# Minibinder recognition of the toxin RelE

The target is the addiction module toxin RelE from Methylocella silvestris.

Target sequence: MKAYRTRSFQREAKNDGVSDEDCAEALRRAERGLIDADLGGCLIKQRIPRGNRGAAKGSSAIIFYKREEIAVYLHIFPKSGKANLTRSELEAYRAFAQELEKLTAEKFEELVAKKGWRELQI

Starting binder sequence: MTEEEILREFFRYYLIEKLLKKKGISKEEIEKVVENKNIRSFFHEIAEIVLEKEFEKFLKSIQ

Folding the sequences together gives this model.
Amino acid sequence: MKAYRTRSFQREAKNDGVSDEDCAEALRRAERGLIDADLGGCLIKQRIPRGNRGAAKGSSAIIFYKREEIAVYLHIFPKSGKANLTRSELEAYRAFAQELEKLTAEKFEELVAKKGWRELQI
Amino acid sequence: MTEEEILREFFRYYLIEKLLKKKGISKEEIEKVVENKNIRSFFHEIAEIVLEKEFEKFLKSIQ
Repeated sequence: MKAYRTRSFQREAKNDGVSDEDCAEALRRAERGLIDADLGGCLIKQRIPRGNRGAAKGSSAIIFYKREEIAVYLHIFPKSGKANLTRSELEAYRAFAQELEKLTAEKFEELVAKKGWRELQI
Repeated sequence: MTEEEILREFFRYYLIEKLLKKKGISKEEIEKVVENKNIRSFFHEIAEIVLEKEFEKFLKSIQ
């Protein structure tokens, strides 16, 4: 399984105080079959609990996800902001997910090396 | 904003429209979707990657 975060996602995560481990935990749940919402088109929404005492609701992430193959973190919904994508937004994310599905492993490594993407250690 | 930065921004919107219209998403829907700054930033990033050849050609044309 390979997991990546776009440059845009990394900025959103920093602004919202979401750590690498918070993201990794959300993905580990998905790999066990615990998917919080299946959005279709290889997109999932996973809750990201904040901190280790998480009684409070955390952020949620939109992830391009193919089990046992690849995950790409695309968007984050902060606690105090927008809770869900609109229908039009979801359709647009699905269109981009179709394009991401066409990319090779070599291309993802290039994105890490040259375009500010980062691999997430699971 | 410089003239070059303005031209790059318009071209990024062009790339987004090119990709999303190919998938059947209307211009009006695209305009609503990109009002959200974070969604727009993600779409700019992905469009530049997916349409890299077109983006590189555009960059050369403004130099």

All structures and binding changes described here come from computational modelling of the interface, and none is measured.

## The rim around target Ser88 and the patch near Arg7

Against the target, the V33I/N38S variant is predicted to perform better than the starting design, the first reference. Ile33, in the binder's second helix, lies against target Ser88 and Glu89 as valine does, but with an extra carbon. In the third helix, Asn38 rests on target Glu12, whereas the smaller Ser38 only grazes Glu12 and His75. These contacts do not reveal which replacement helps. The variant becomes the reference.

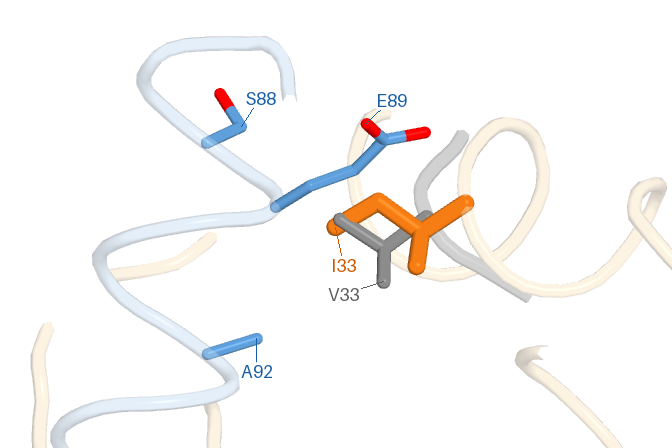
V33I beside target Ser88, Glu89 and Ala92, with the old side chain gray, the new one orange and target residues blue. Throughout, dashed lines are the polar contacts of just the one model drawn; a bond that most other predictions lack is treated as absent in the text.

With K23T/E45Y, the reference is expected to remain the better binder. Lys23, in the binder's first helix, leans on target Ala95 and hydrogen-bonds to Gln98; the short threonine merely brushes Glu91. Glu45, in the third helix, hydrogen-bonds to the target backbone at Arg7 and Ser8, and to the Ser8 and Trp117 side chains. Tyrosine lies against Thr6, Arg7, Lys115 and Trp117 without those bonds. The binder shifts position, plausibly because it has lost polar anchors.

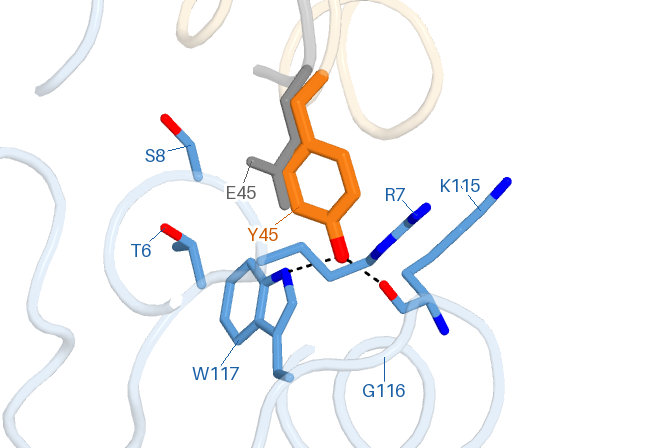
E45Y among target Thr6, Arg7, Ser8, Lys115 and Trp117.

The binder is next altered by L20M/I33V, and its predicted grip loosens. Met20 covers target Ala92 and Phe96 as leucine does, and Val33 keeps Ser88 and Glu89. Binder Ile46 loses touch with target Leu100, but the unchanged partners at the replaced positions leave the decline largely unexplained.

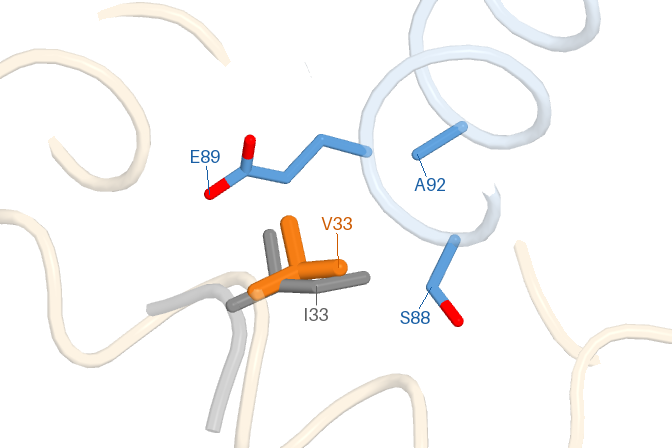
I33V near target Ser88, Glu89 and Ala92.

## Target Leu74 and the helix bearing Phe96

The model estimates that F42L leaves binding about the same. Phe42, in the binder's third helix, sits against target Leu74 and Tyr93. Leucine keeps both and adds Thr6 and Phe96, while binder Leu19 and Leu20 lose Phe96. A branched hydrocarbon seems able to substitute for the ring in this hydrophobic site. The reference retains Phe42.

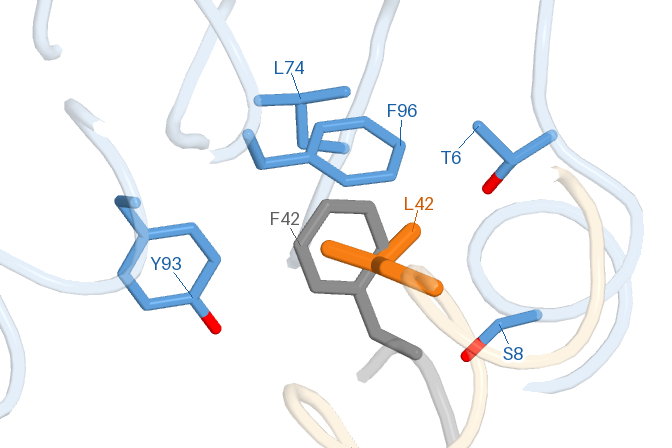
F42L among target Thr6, Leu74, Tyr93 and Phe96.

Once I25L is introduced, predicted binding is neither tighter nor weaker. Ile25, in the loop after the binder's first helix, rests on target Glu91 and Ala92, whereas leucine only skims them and Ser88. This edge contact probably contributes little, and Ile25 stays.

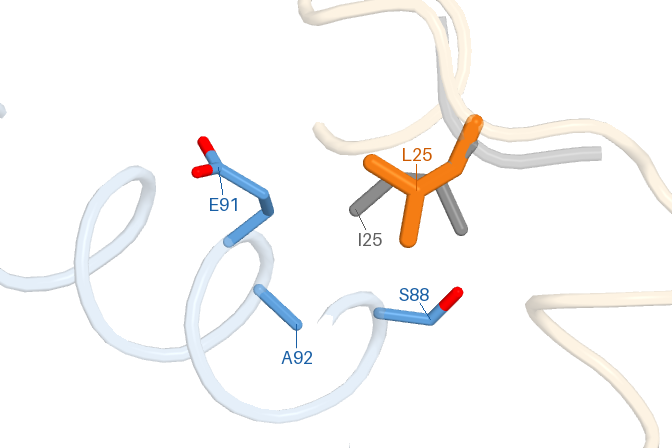
I25L beside target Ser88, Glu91 and Ala92.

The L19F form is predicted to outperform the reference. Leu19, in the binder's first helix, meets target Phe96 and Glu99. The broader phenylalanine also covers Ala95, and binder Val50 now reaches Phe96. Fuller burial of this helix face may account for the gain in this setting. Phe19 is carried forward.

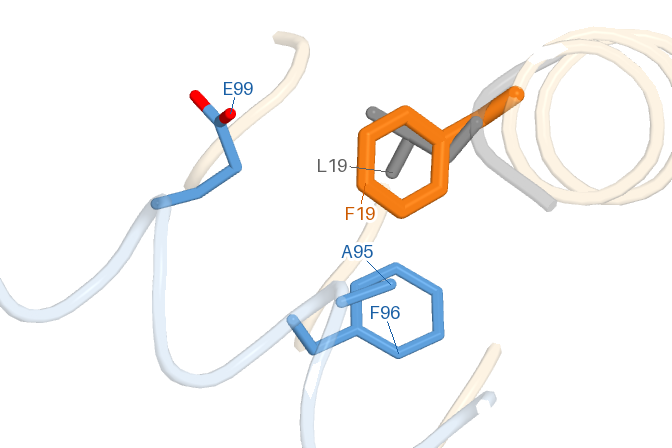
L19F against target Ala95, Phe96 and Glu99.

If F19Y/V50I is made, the reference keeps the advantage in modelled binding. Tyr19 retains the ring's contacts and adds hydrogen bonds to target Glu99 and the Ala95 backbone. Ile50, ending the binder's third helix, touches Phe96 and Glu99 as valine does. The new bonds may not repay the cost of stripping water from a hydroxyl, or isoleucine may crowd the site; the two cannot be separated.

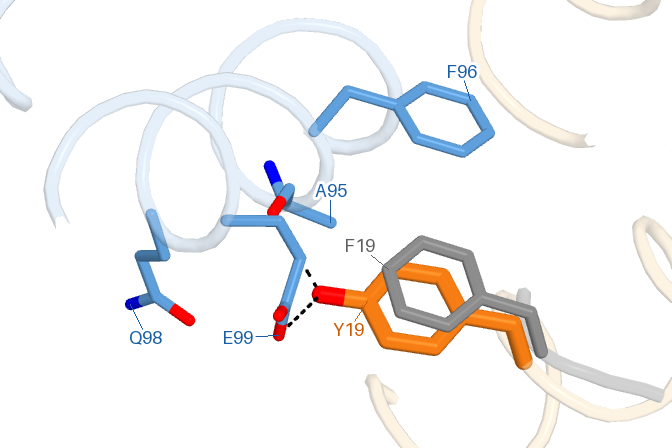
F19Y near target Ala95, Phe96 and Glu99.

E3K/I16M/L51F comes next, and the computed grip tightens. Neither the old nor the new residues at binder positions 3 and 51 contact the target steadily. Met16, in the first helix, just reaches target Phe96, which isoleucine does not. Elsewhere, binder Glu29 and Asn36 gain hydrogen bonds to target Ser88 and Glu89, while other contacts lapse. The effect may be indirect, and no single replacement can be credited. All three enter the reference.

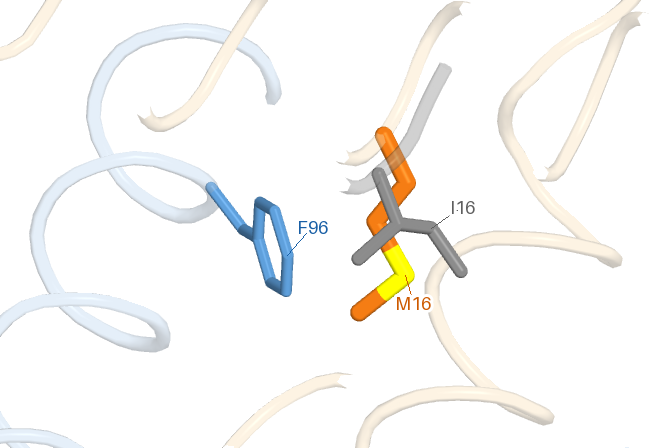
I16M near target Phe96.

## The binder's third helix and its surroundings

By the model's estimate, F42M/F43Q greatly diminishes binding. In the current reference, Phe42 touches target Thr6, Leu74, Tyr93, Phe96, Leu100 and Trp117; methionine keeps only Leu74, Tyr93 and Phe96. Gln43 still meets Phe96, but puts a polar amide where a ring was. The binder shifts and its Phe19 leaves Phe96, suggesting that losing both rings unsettles the hydrophobic core of the interface.

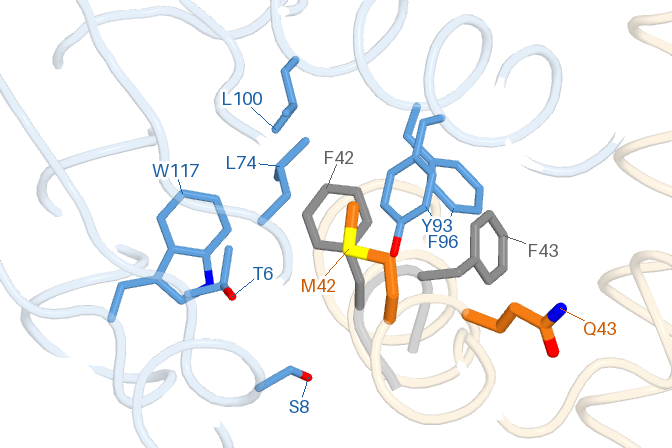
F42M/F43Q among target Leu74, Tyr93, Phe96, Leu100 and Trp117.

With F42H alone, the design becomes a weaker binder in the prediction. Histidine lies against target Ser8, Leu74 and His75 and hydrogen-bonds to the backbone of Phe9 and Leu74, abandoning Tyr93, Phe96, Leu100 and Trp117. Since leucine is tolerated earlier, hydrophobicity appears to matter more here than having a ring. Phe42 remains.

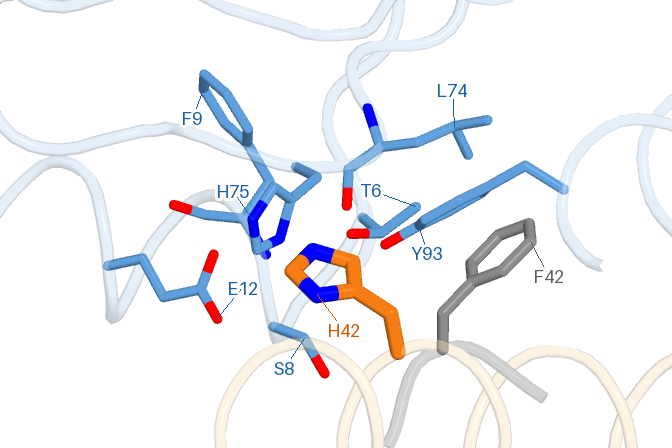
F42H near target Ser8, Phe9, Leu74, His75 and Tyr93.

Against the target, the S38N/E48L form is predicted to perform far worse than the reference. Binder Ser38 now hydrogen-bonds to target Glu12, while asparagine simply rests on it. Binder Glu48 forms a salt bridge with target Lys115, whereas uncharged leucine finds no steady partner. Losing polar links at both ends of the helix is a likely cause, though their shares are unknown.

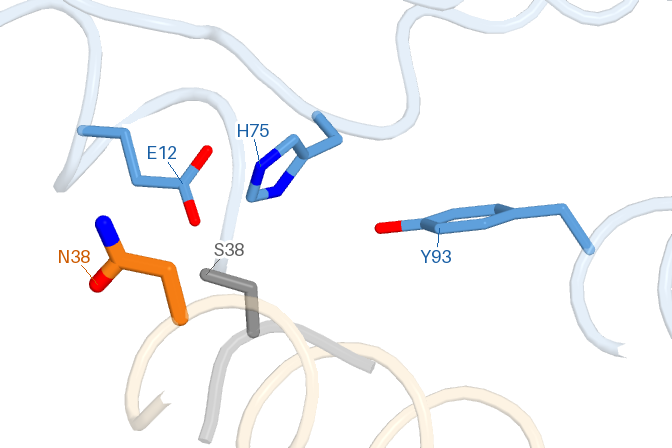
S38N beside target Glu12, His75 and Tyr93.

Should K23Y/N36S/F42M go ahead, the reference is still expected to bind better. Tyr23 lies on target Ala95 and Gln98, trading lysine's hydrogen bond to Gln98 for one to Glu99. Ser36, in the loop before the binder's third helix, loses asparagine's bond to target Glu89, perhaps because it is shorter. Met42 gives up Tyr93 and Leu100. Any of these changes could contribute.

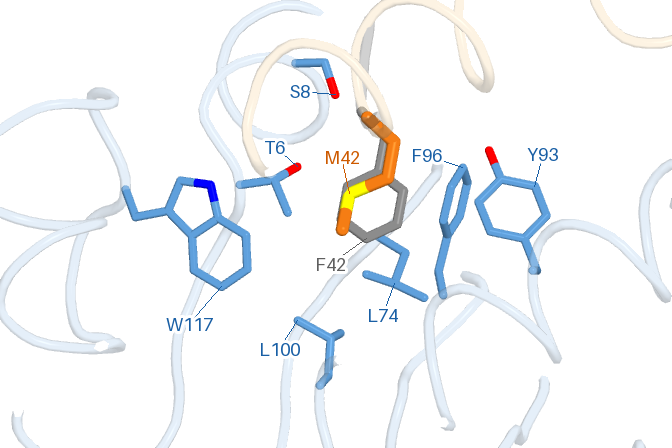
F42M among target Leu74, Tyr93, Phe96, Leu100 and Trp117.

## Around target Glu99 and Lys107

The binder is altered by F19L, which tightens its predicted grip. Leucine keeps target Phe96 but relinquishes Ala95 and Glu99. Meanwhile, binder Met16 settles onto Phe96 and Phe51 reaches Glu99. Both neighbors arrived after L19F, so the preferred size at position 19 seems to depend on its surroundings: a smaller side chain may now let them approach. This variant becomes the reference.

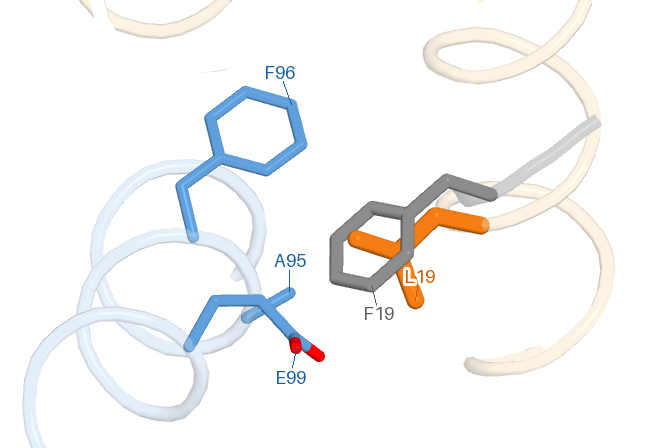
F19L against target Ala95, Phe96 and Glu99.

The model estimates a large loss of binding for L15A/K23A/I49V. Binder position 15 has no steady target contact with either residue, although leucine may support the fold. Ala23 forfeits the hydrogen bond to target Gln98 and hardly reaches Ala95. Ile49, in the third helix, spans target Lys107, Leu111 and Lys115, while valine retains only Leu111. Trimming these side chains together probably leaves too little surface engaged.

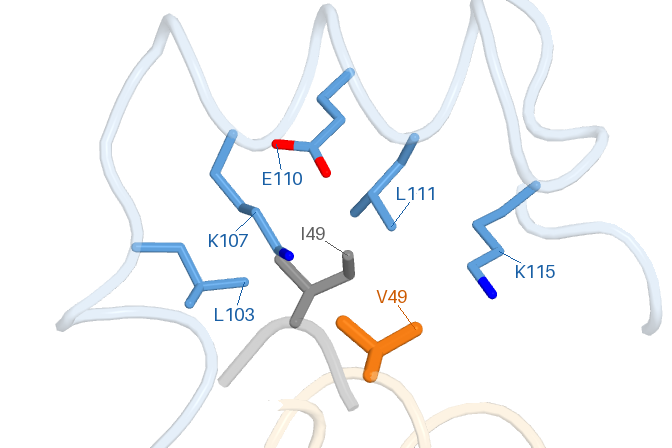
I49V near target Lys107, Leu111 and Lys115.

Once V50E is introduced, the design is predicted to become a much weaker binder. Val50 nestles against target Glu99 and Leu103, whereas glutamate makes no steady contact. A carboxylate is probably unwelcome between a like charge and a hydrocarbon. Binder Ile46 also loses target Trp117, and Ser38 its hydrogen bonds to Glu12 and His75.

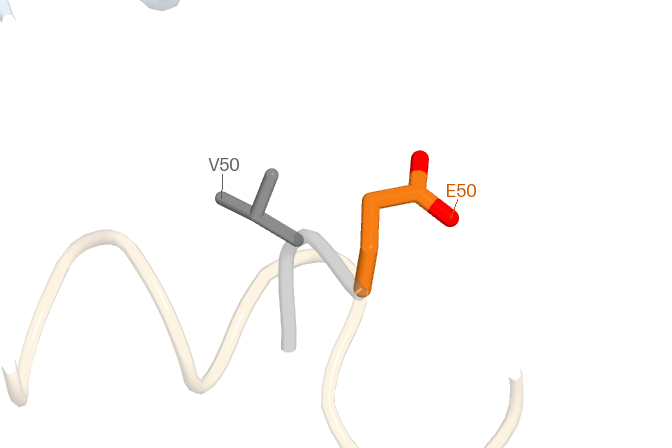
V50E, with the old binder laid onto the new pose and no target residue close enough to be drawn.

The I33V/E52I form performs worse than the reference in the model. Val33 keeps target Ser88 but loses Ala92. Glu52, in the binder's fourth helix, forms a salt bridge with target Lys107, which isoleucine only grazes, and the bridge from binder Glu48 to target Lys115 also lapses. Lost charge pairing may explain the result. Both returns to Val33 accompany weaker predicted binding, but neither tests it alone.

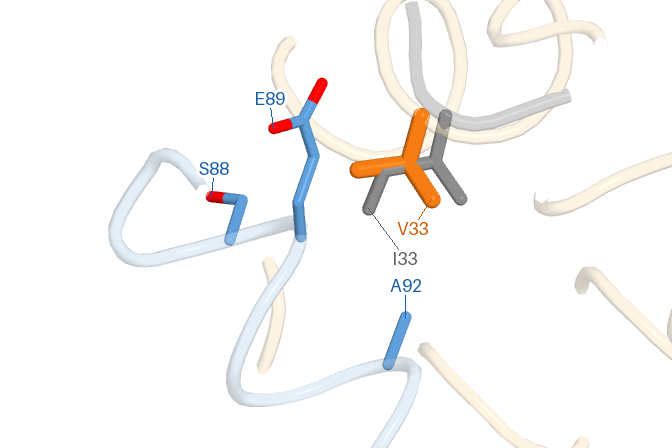
I33V beside target Ser88, Glu89 and Ala92.

## What the RelE surface asks of a binder

The best design overall is the reference established by F19L. It differs from the start by E3K/I16M/V33I/N38S/L51F and is predicted to bind far better, with a confidently modelled interface.

Final binder sequence: MTKEEILREFFRYYLMEKLLKKKGISKEEIEKIVENKSIRSFFHEIAEIVFEKEFEKFLKSIQ

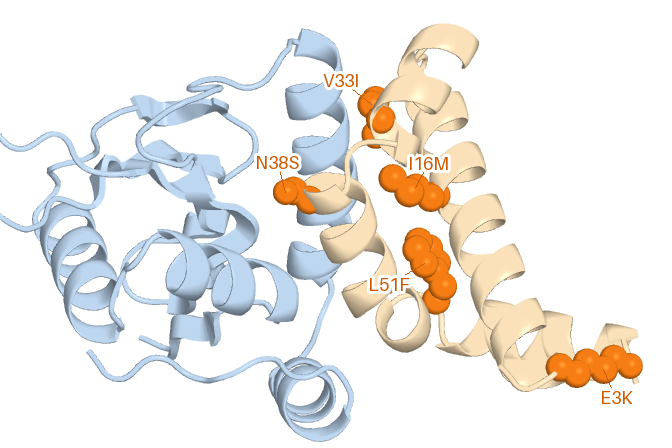
The whole final complex, with the target pale blue, the binder pale orange and side chains that differ from the start as orange spheres.

The predictions favor a hydrophobic center over target Phe96, supplied by binder Met16, Leu19, Leu20, Ile39, Phe42 and Phe43. Position 42, which also meets target Leu74, Tyr93 and Leu100, suits phenylalanine and accepted leucine in an earlier reference. Position 19 takes leucine or phenylalanine, depending on its neighbors. Binder Ile46, Ile49 and Val50 extend the nonpolar surface toward target Trp117, Leu111 and Leu103, and Ile33 covers Ala92.

Around this center, the favored design keeps polar partners. Binder Lys23 bonds to target Gln98, Glu29 to Ser88, Asn36 to Glu89, Ser38 to Glu12 and His75, and Glu45 to Trp117 and the Arg7 and Ser8 backbone. Binder Glu48 and Glu52 pair with target Lys115 and Lys107. The evidence for these links comes from combined replacements or from the modelled structure alone, so their individual worth is uncertain.

The predictions argue most directly against histidine at binder position 42 and glutamate at 50. They also discourage removing both rings at 42 and 43, shortening several side chains together, and exchanging the rim's glutamates for largely hydrophobic residues. Extra hydrogen bonds, like those of Tyr19 and His42, do not by themselves ensure better predicted binding.